# Reshaping a nanobody against a plant ARID domain

The starting design was a 124-residue nanobody that could not be placed reliably on its target, the ARID domain of *Arabidopsis thaliana* High mobility group B protein 15.

Target sequence: VADPRLFMTSLERLHSLLGTKFMVPIIGGRDLDLHKLFVEVTSRGGINKILNERRWKEVTATFVFPPTATNASYVLRKYYFSLLNNYEQIYF

Starting nanobody: DVQLVESGGGLVQPGGSLRLSCAASGFTYSIAMMGWFRQAPGKEREFIGAIFLSGGSTYYAVSEKGRFTISRDNSKNTLYLQMNSLRPEDTAVYYCAAIVRGGRIGAYELFGYWGQGTLVTVSS

A model of the two together, with the target as the first chain:
């Protein structure tokens, strides 16, 4: 498991290299912990396995979201695909 | 371990075309991505583009003007760079590079494995 600072640096550089947009999402007024999200997904075998086995709720449950974040699970999944999927293909 | 060897460089006239090759050998099944870079005299190394070996998706530098095409031959573990409409400012040493799963992270933060480079000179 990569050091969180090395993870963020390498993730930003991948997006810059590929010309894709990178930003740290804010959910419920707080920055999304992208390293935690990556670790929780990859520890369960990667995004495709999680979705095929319908286990996305397990990943979502590891995060604390305010009650007003009614679409948190969906938004979290969208951010995984836009920000972390290519990184997973390279490093997992 | 992974080894990369470029070939196909040389002297070409402005407006001409050139195809570079990069042969990969060693533990090639661990390669996740291959890419092309170039370095002109006195300038920093510049990303040209890359291809994911799984699925074959290609990405080109934002500054790329559409004159270069990256492809590969899965059966030969060979990456290609087709360069068209060459200009004198394309003169550089062209490098092949790879990202290997579980391998070292290189000086350009992602690519830990590099070829020796092949010189392309565009001059009349």
């Amino acid at each position: 498991v990569a050091d969180p600072r090395l993870f963020m640096t390498s993730l930003e550089r991948l997006h810059s290299l590929l010309g894709t947009k990178f930003m740290v999402p804010i959910i419920g007024g707080r920055d999304l912990d992208l390293h935690k999200l990556f670790v929780e997904v990859t520890s369960r075998g990667g995004i495709n396995k999680i979705l095929n086995e319908r286990r996305w709720k397990e990943v979502t449950a590891t995060f604390v979201f305010p009650p007003t974040a009614t679409n948190a699970s969906y938004v979290l999944r969208k951010y995984y695909f836009s920000l972390l999927n290519n990184y997973e293909q390279i490093y997992f | 371990d992974v080894q990369l060897v470029e070939s196909g460089g040389g002297l070409v006239q402005p407006g001409g075309s050139l195809r570079l090759s990069c042969a990969a050998s060693g533990f090639t099944y661990s390669i996740a991505m291959m890419g092309w870079f170039r370095q002109a005299p006195g300038k920093e190394r510049e990303f040209i583009g890359a291809i994911f070996l799984s699925g074959g998706s290609t990405y080109y530098a934002v500054s790329e003007k559409g004159r270069f095409t990256i492809s590969r031959d899965n059966s030969k573990n060979t990456l290609y760079l087709q360069m068209n409409s060459l200009r004198p400012e394309d003169t550089a040493v062209y490098y092949c590079a790879a990202i290997v799963r579980g391998g070292r992270i290189g000086a350009y933060e992602l690519f830990g494995y590099w070829g020796q480079g092949t010189l392309v000179t565009v001059s009349s």

All structures, and all verdicts on whether binding rose, fell or held, were computed rather than measured. Residues are numbered sequentially along each chain, without an antibody numbering scheme. Every substitution was made in the nanobody, whose binding loops are CDR1, CDR2 and CDR3.

## 1. G103A/G106S

Two CDR3 glycines, neither with assignable contacts, became alanine and serine. The predicted effect was positive, making this the best design so far.

The nanobody now had a defined position, although Ala103 found no lasting partner and Ser106 only grazed the target's Leu6 and Ser10. Glycine is unusually flexible, so replacing one or both may have steadied the loop.

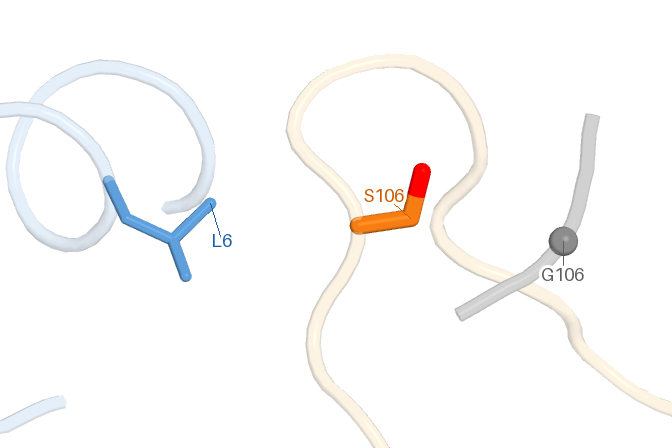
G106S near target Leu6, with the old binder overlaid on the new pose (old side chain gray, new orange, target blue). Here and below, any dashes link polar atoms that lie close in one sampled model; the discussion ignores those that don't recur across predictions.

## 2. A32Y/F52Q

Tyrosine replaced CDR1's Ala32, which rested on target Ile90, and glutamine replaced CDR2's Phe52, which lay against target Leu18, Asn86, Gln89 and Ile90. The variant was inferior by the score and was dropped.

Its placement became uncertain. Crowding near Ile90, loss of a broad aromatic contact, or both could explain this.

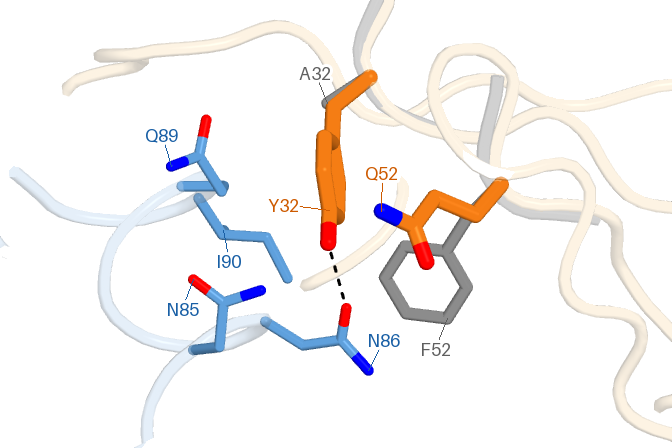
A32Y/F52Q near target Asn86, Gln89 and Ile90, with the old binder overlaid on the new pose.

## 3. M33V/L110N

CDR1's Met33, touching target Ile90, became valine, while CDR3's Leu110, touching target Arg13, Leu14 and Leu17, became asparagine. The pair was predicted to be harmless but offered no advantage and was not kept.

Val33 still met Ile90. Asn110 retained Leu17 and hydrogen-bonded to target Arg13 and Tyr91, while the loop's backbone bonds to Arg13 rearranged. Polar contacts may have offset lost hydrophobic packing.

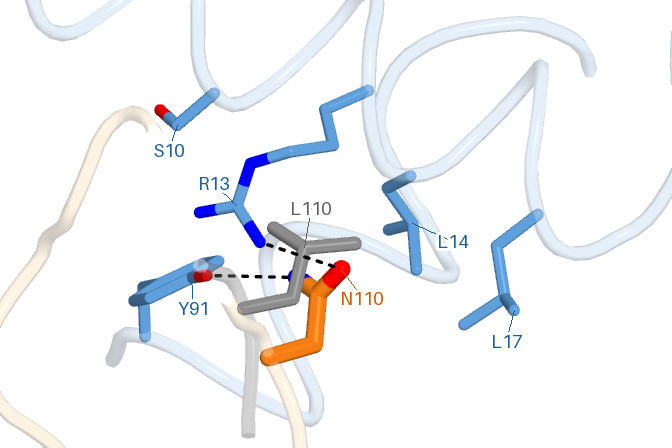
L110N among target Arg13, Leu14, Leu17 and Tyr91.

## 4. A103R/S106G

Ala103, without a stable partner, became arginine, and Ser106, at the edge of target Leu6 and Ser10, reverted to glycine. The predicted effect was negative, so both were discarded.

Arg103 found no partner either, and Gly106 remained peripheral. Neighboring contacts shifted, with binder Tyr108 losing its backbone hydrogen bond to target Arg13. Renewed flexibility or arginine's bulk may have disturbed the loop.

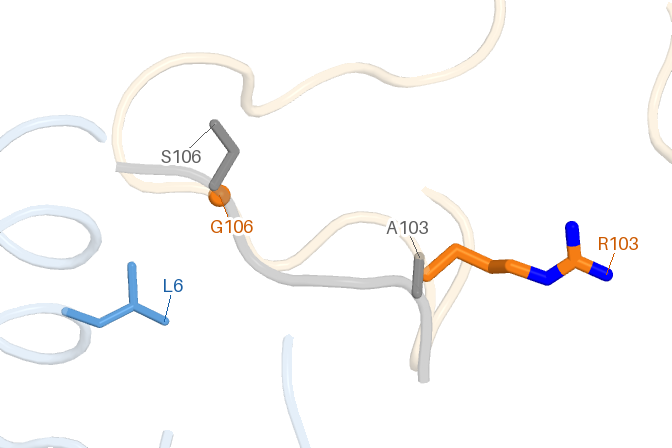
A103R/S106G, shown with target Leu6.

## 5. A107P/L110V

Proline replaced CDR3's Ala107, whose backbone hydrogen-bonded to target Arg13. Leu110, against target Arg13, Leu14 and Leu17, was shortened to valine. Far superior by the score, this variant became the best design so far.

Pro107 settled against target Leu6, Val110 kept Leu14 and Leu17, and binder Tyr59 gained contact with target Asn86. Proline may have preorganized the loop, and valine may have fitted the helix more neatly, but their contributions were not separated.

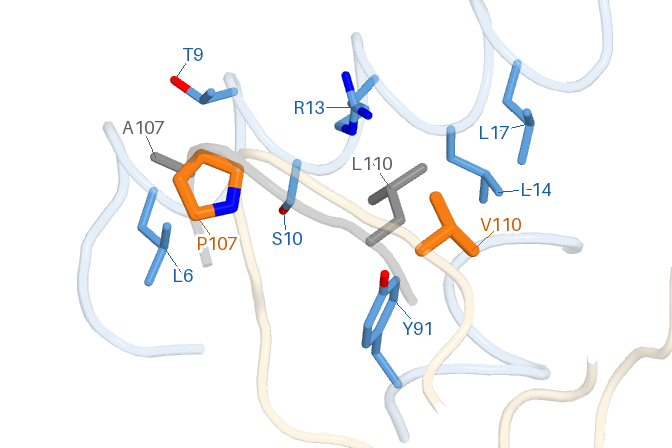
A107P/L110V beside target Leu6, Arg13, Leu14 and Leu17.

## 6. E109D

Glu109 in CDR3, which only brushed target Arg13, was shortened to aspartate. The predicted effect was neutral, and glutamate stayed.

Asp109 brushed Arg13 too, suggesting that the length of this acidic side chain mattered little.

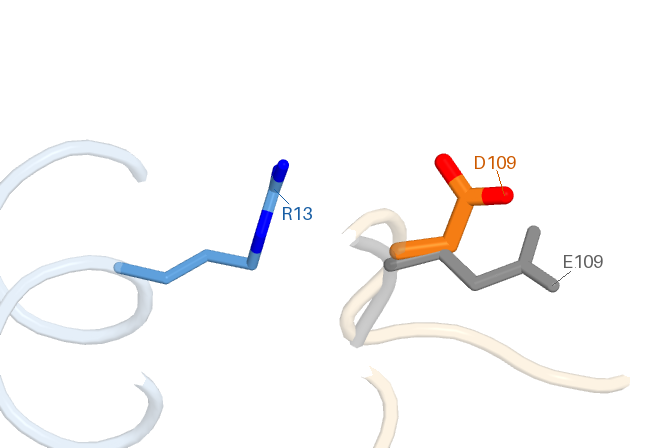
E109D beside target Arg13.

## 7. E109R/F111V

Glu109, on the fringe of target Arg13, became arginine, and CDR3's Phe111, lying on target Leu17, became valine. The combination was predicted to be very harmful and was rejected.

No dependable binding arrangement remained. A positive charge near Arg13 could have been repulsive, and valine may have been too small to cover Leu17.

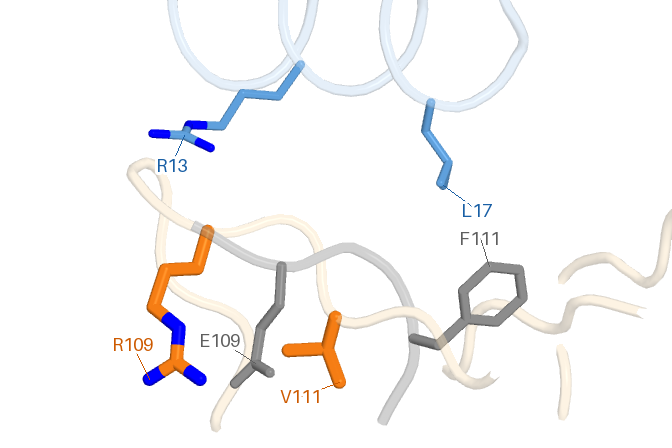
E109R/F111V with target Arg13 and Leu17.

## 8. I105P

Ile105 in CDR3, which contacted target Val1, Leu6 and Tyr91, became proline. This substitution was predicted to be helpful and joined the best design so far.

Pro105 kept Val1 and Tyr91 but gave up Leu6. Binder Phe37 and Ile99 picked up target Leu17 and Tyr91, respectively, while binder Tyr59 lost its packing against target Asn86. Proline's ring restricts the backbone and plausibly favored a loop shape suited to this surface.

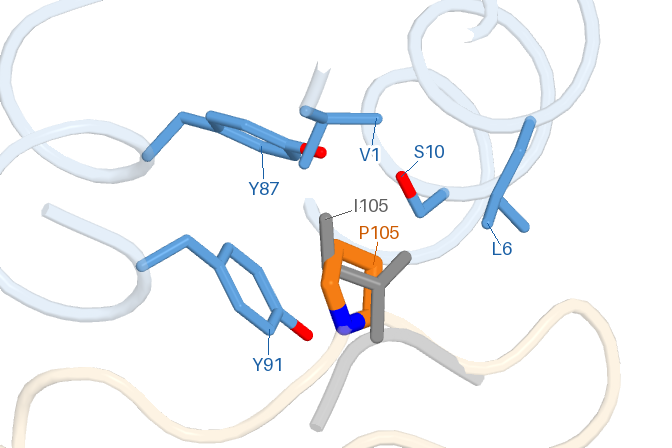
I105P near target Val1, Leu6 and Tyr91.

## 9. A103I/Y108R

Ala103, now skimming target Ile90 and Tyr91, became isoleucine. Tyr108, whose backbone bonded to target Arg13, became arginine. The predicted effect was strongly negative, and neither was retained.

Ile103 scarcely reached Tyr91, and Arg108 preserved the backbone bond. CDR3 gained contacts with target Tyr91 and Phe92, but binder Phe52 lost target Leu18 and Gln89, and binder Tyr59 lost target Thr20. Added bulk or charge may have shifted the nanobody at CDR2's expense.

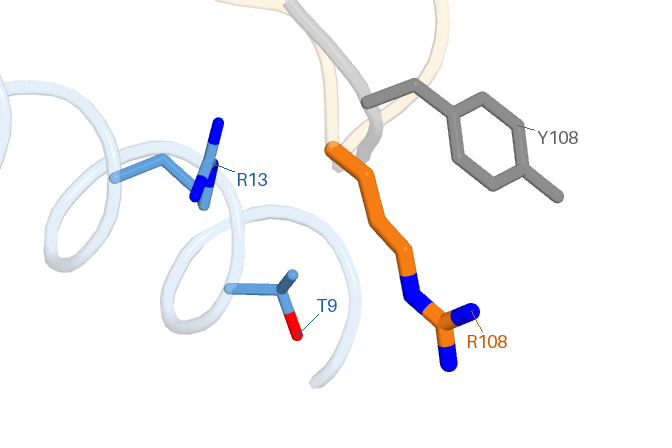
Y108R near target Thr9 and Arg13.

## 10. M33L/G55T

Leucine replaced Met33, which leaned on target Ile90, and threonine replaced CDR2's Gly55, which had no consistent contact. The variant was about level by the score and was set aside.

Leu33 preserved the Ile90 contact, suggesting that another aliphatic side chain could serve. Thr55 grazed target Gln89. New hydrogen bonds, from binder Ser54 to Gln89 and binder Arg101 to the backbone of target Phe92, brought no evident net benefit.

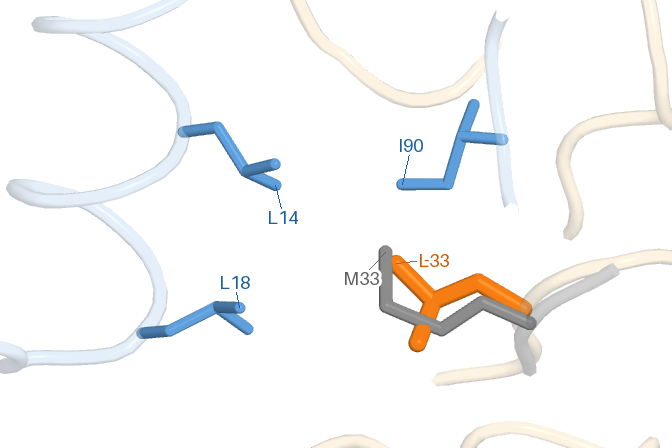
M33L among target Leu14, Leu18 and Ile90.

## 11. V100S/E109D

CDR3's Val100 and Glu109, in faint contact with target Ile90 and Arg13 respectively, became serine and aspartate. Predicted to be harmless but no improvement, the pair was not carried forward.

Both contacts stayed faint, so these side chains probably contributed little.

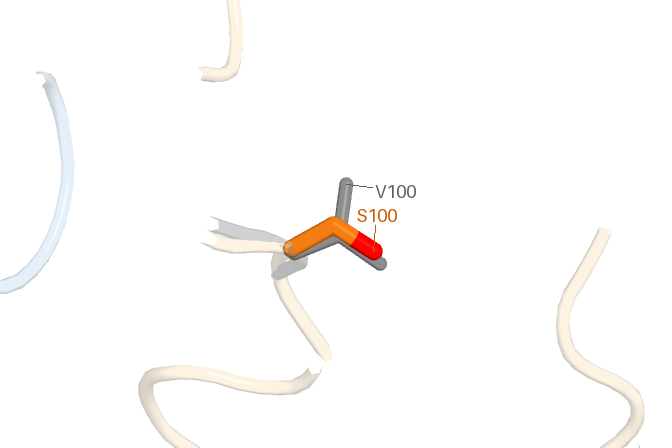
V100S, with no target residue near enough to draw.

## 12. Y59L/V110L

Tyr59 in CDR2 lay against target Leu18 and Thr20 and hydrogen-bonded to Asn86, while Val110 met target Arg13, Leu14 and Leu17. Both became leucine. The result was far inferior by the score and was abandoned.

The nanobody could no longer be positioned with confidence. Leu110 had allowed a defined interface earlier, so suspicion fell on the loss of tyrosine's ring and hydroxyl, although neither substitution was tested alone.

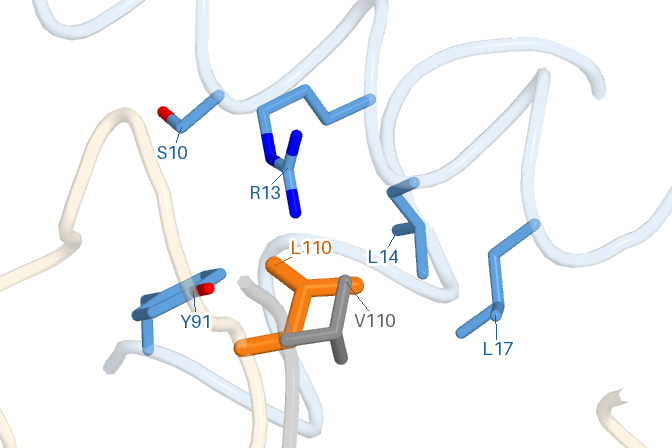
V110L near target Arg13, Leu14 and Leu17.

## 13. I99V

Ile99 in CDR3, resting on target Ile90 and Tyr91, was trimmed to valine. The predicted effect was negligible, and isoleucine remained.

Val99 kept only Ile90, and binder Pro107 and Val110 also shed contacts. Binder Ala103 now pressed against Tyr91, perhaps compensating.

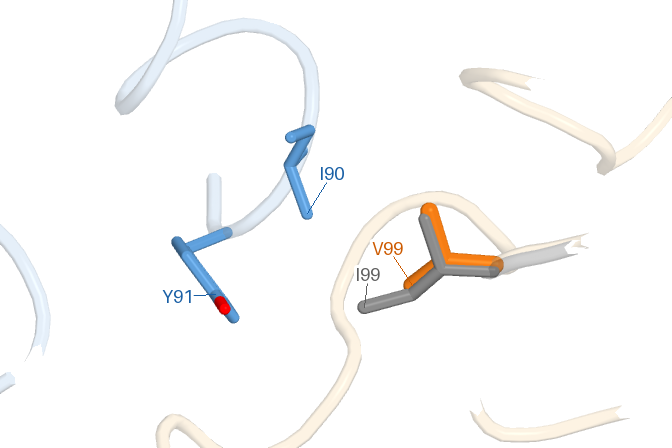
I99V beside target Ile90 and Tyr91.

## 14. G102M/F111L

Methionine replaced CDR3's Gly102, which shared a backbone-to-backbone hydrogen bond with target Ile90, and leucine replaced Phe111 on target Leu17. The pair was predicted to be severely harmful and was discarded.

No reliable placement emerged. The backbone bond may have required glycine's conformational freedom, or Leu17 may have needed the aromatic ring.

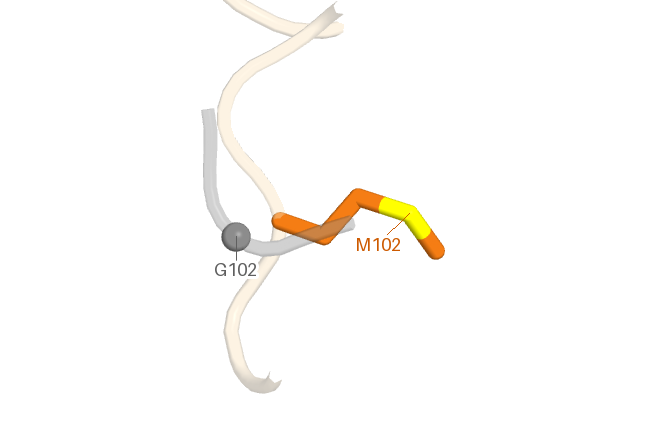
G102M, with the old binder overlaid on the new pose and no target residue near enough to draw.

## The resulting design and what the target wants

The overall best was variant 8, carrying G103A/I105P/G106S/A107P/L110V. It was far superior to the start by the score and had a confidently predicted interface.

Final nanobody: DVQLVESGGGLVQPGGSLRLSCAASGFTYSIAMMGWFRQAPGKEREFIGAIFLSGGSTYYAVSEKGRFTISRDNSKNTLYLQMNSLRPEDTAVYYCAAIVRGARPSPYEVFGYWGQGTLVTVSS

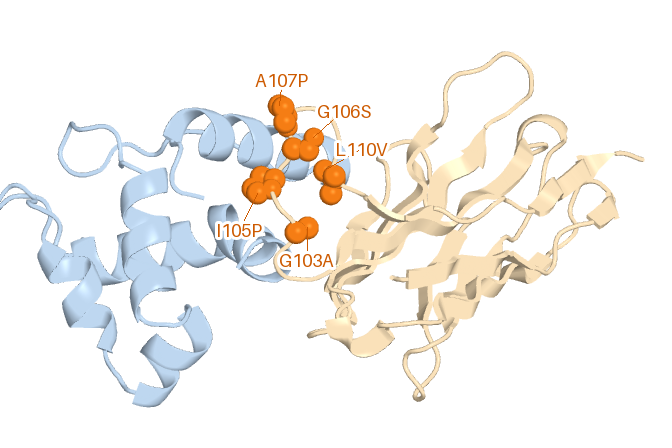
The final complex, with the target pale blue, the binder pale orange and the substituted side chains as orange spheres.

The predictions favored hydrophobic cover for the target's helices. Binder Phe37 and Phe47 in the framework, with Val110 and Phe111, gathered around target Leu17. Aromatic Phe52 and Tyr59 spanned target Leu18 and Asn86, while small Ala32 and aliphatic residues at 33 and 99 met target Ile90.

They also favored an apparently stiffer CDR3, with prolines at 105 and 107, small non-glycine residues at 103 and 106, and backbone hydrogen bonds to target Arg13 and Ile90. Binder positions 33, 99, 100 and 109 tolerated modest changes.

On the evidence of paired substitutions, the predictions argued against removing the aromatic rings at binder positions 52, 59 and 111, adding bulk at 32, 102 or 103, and placing arginine at 108 or 109 near target Arg13.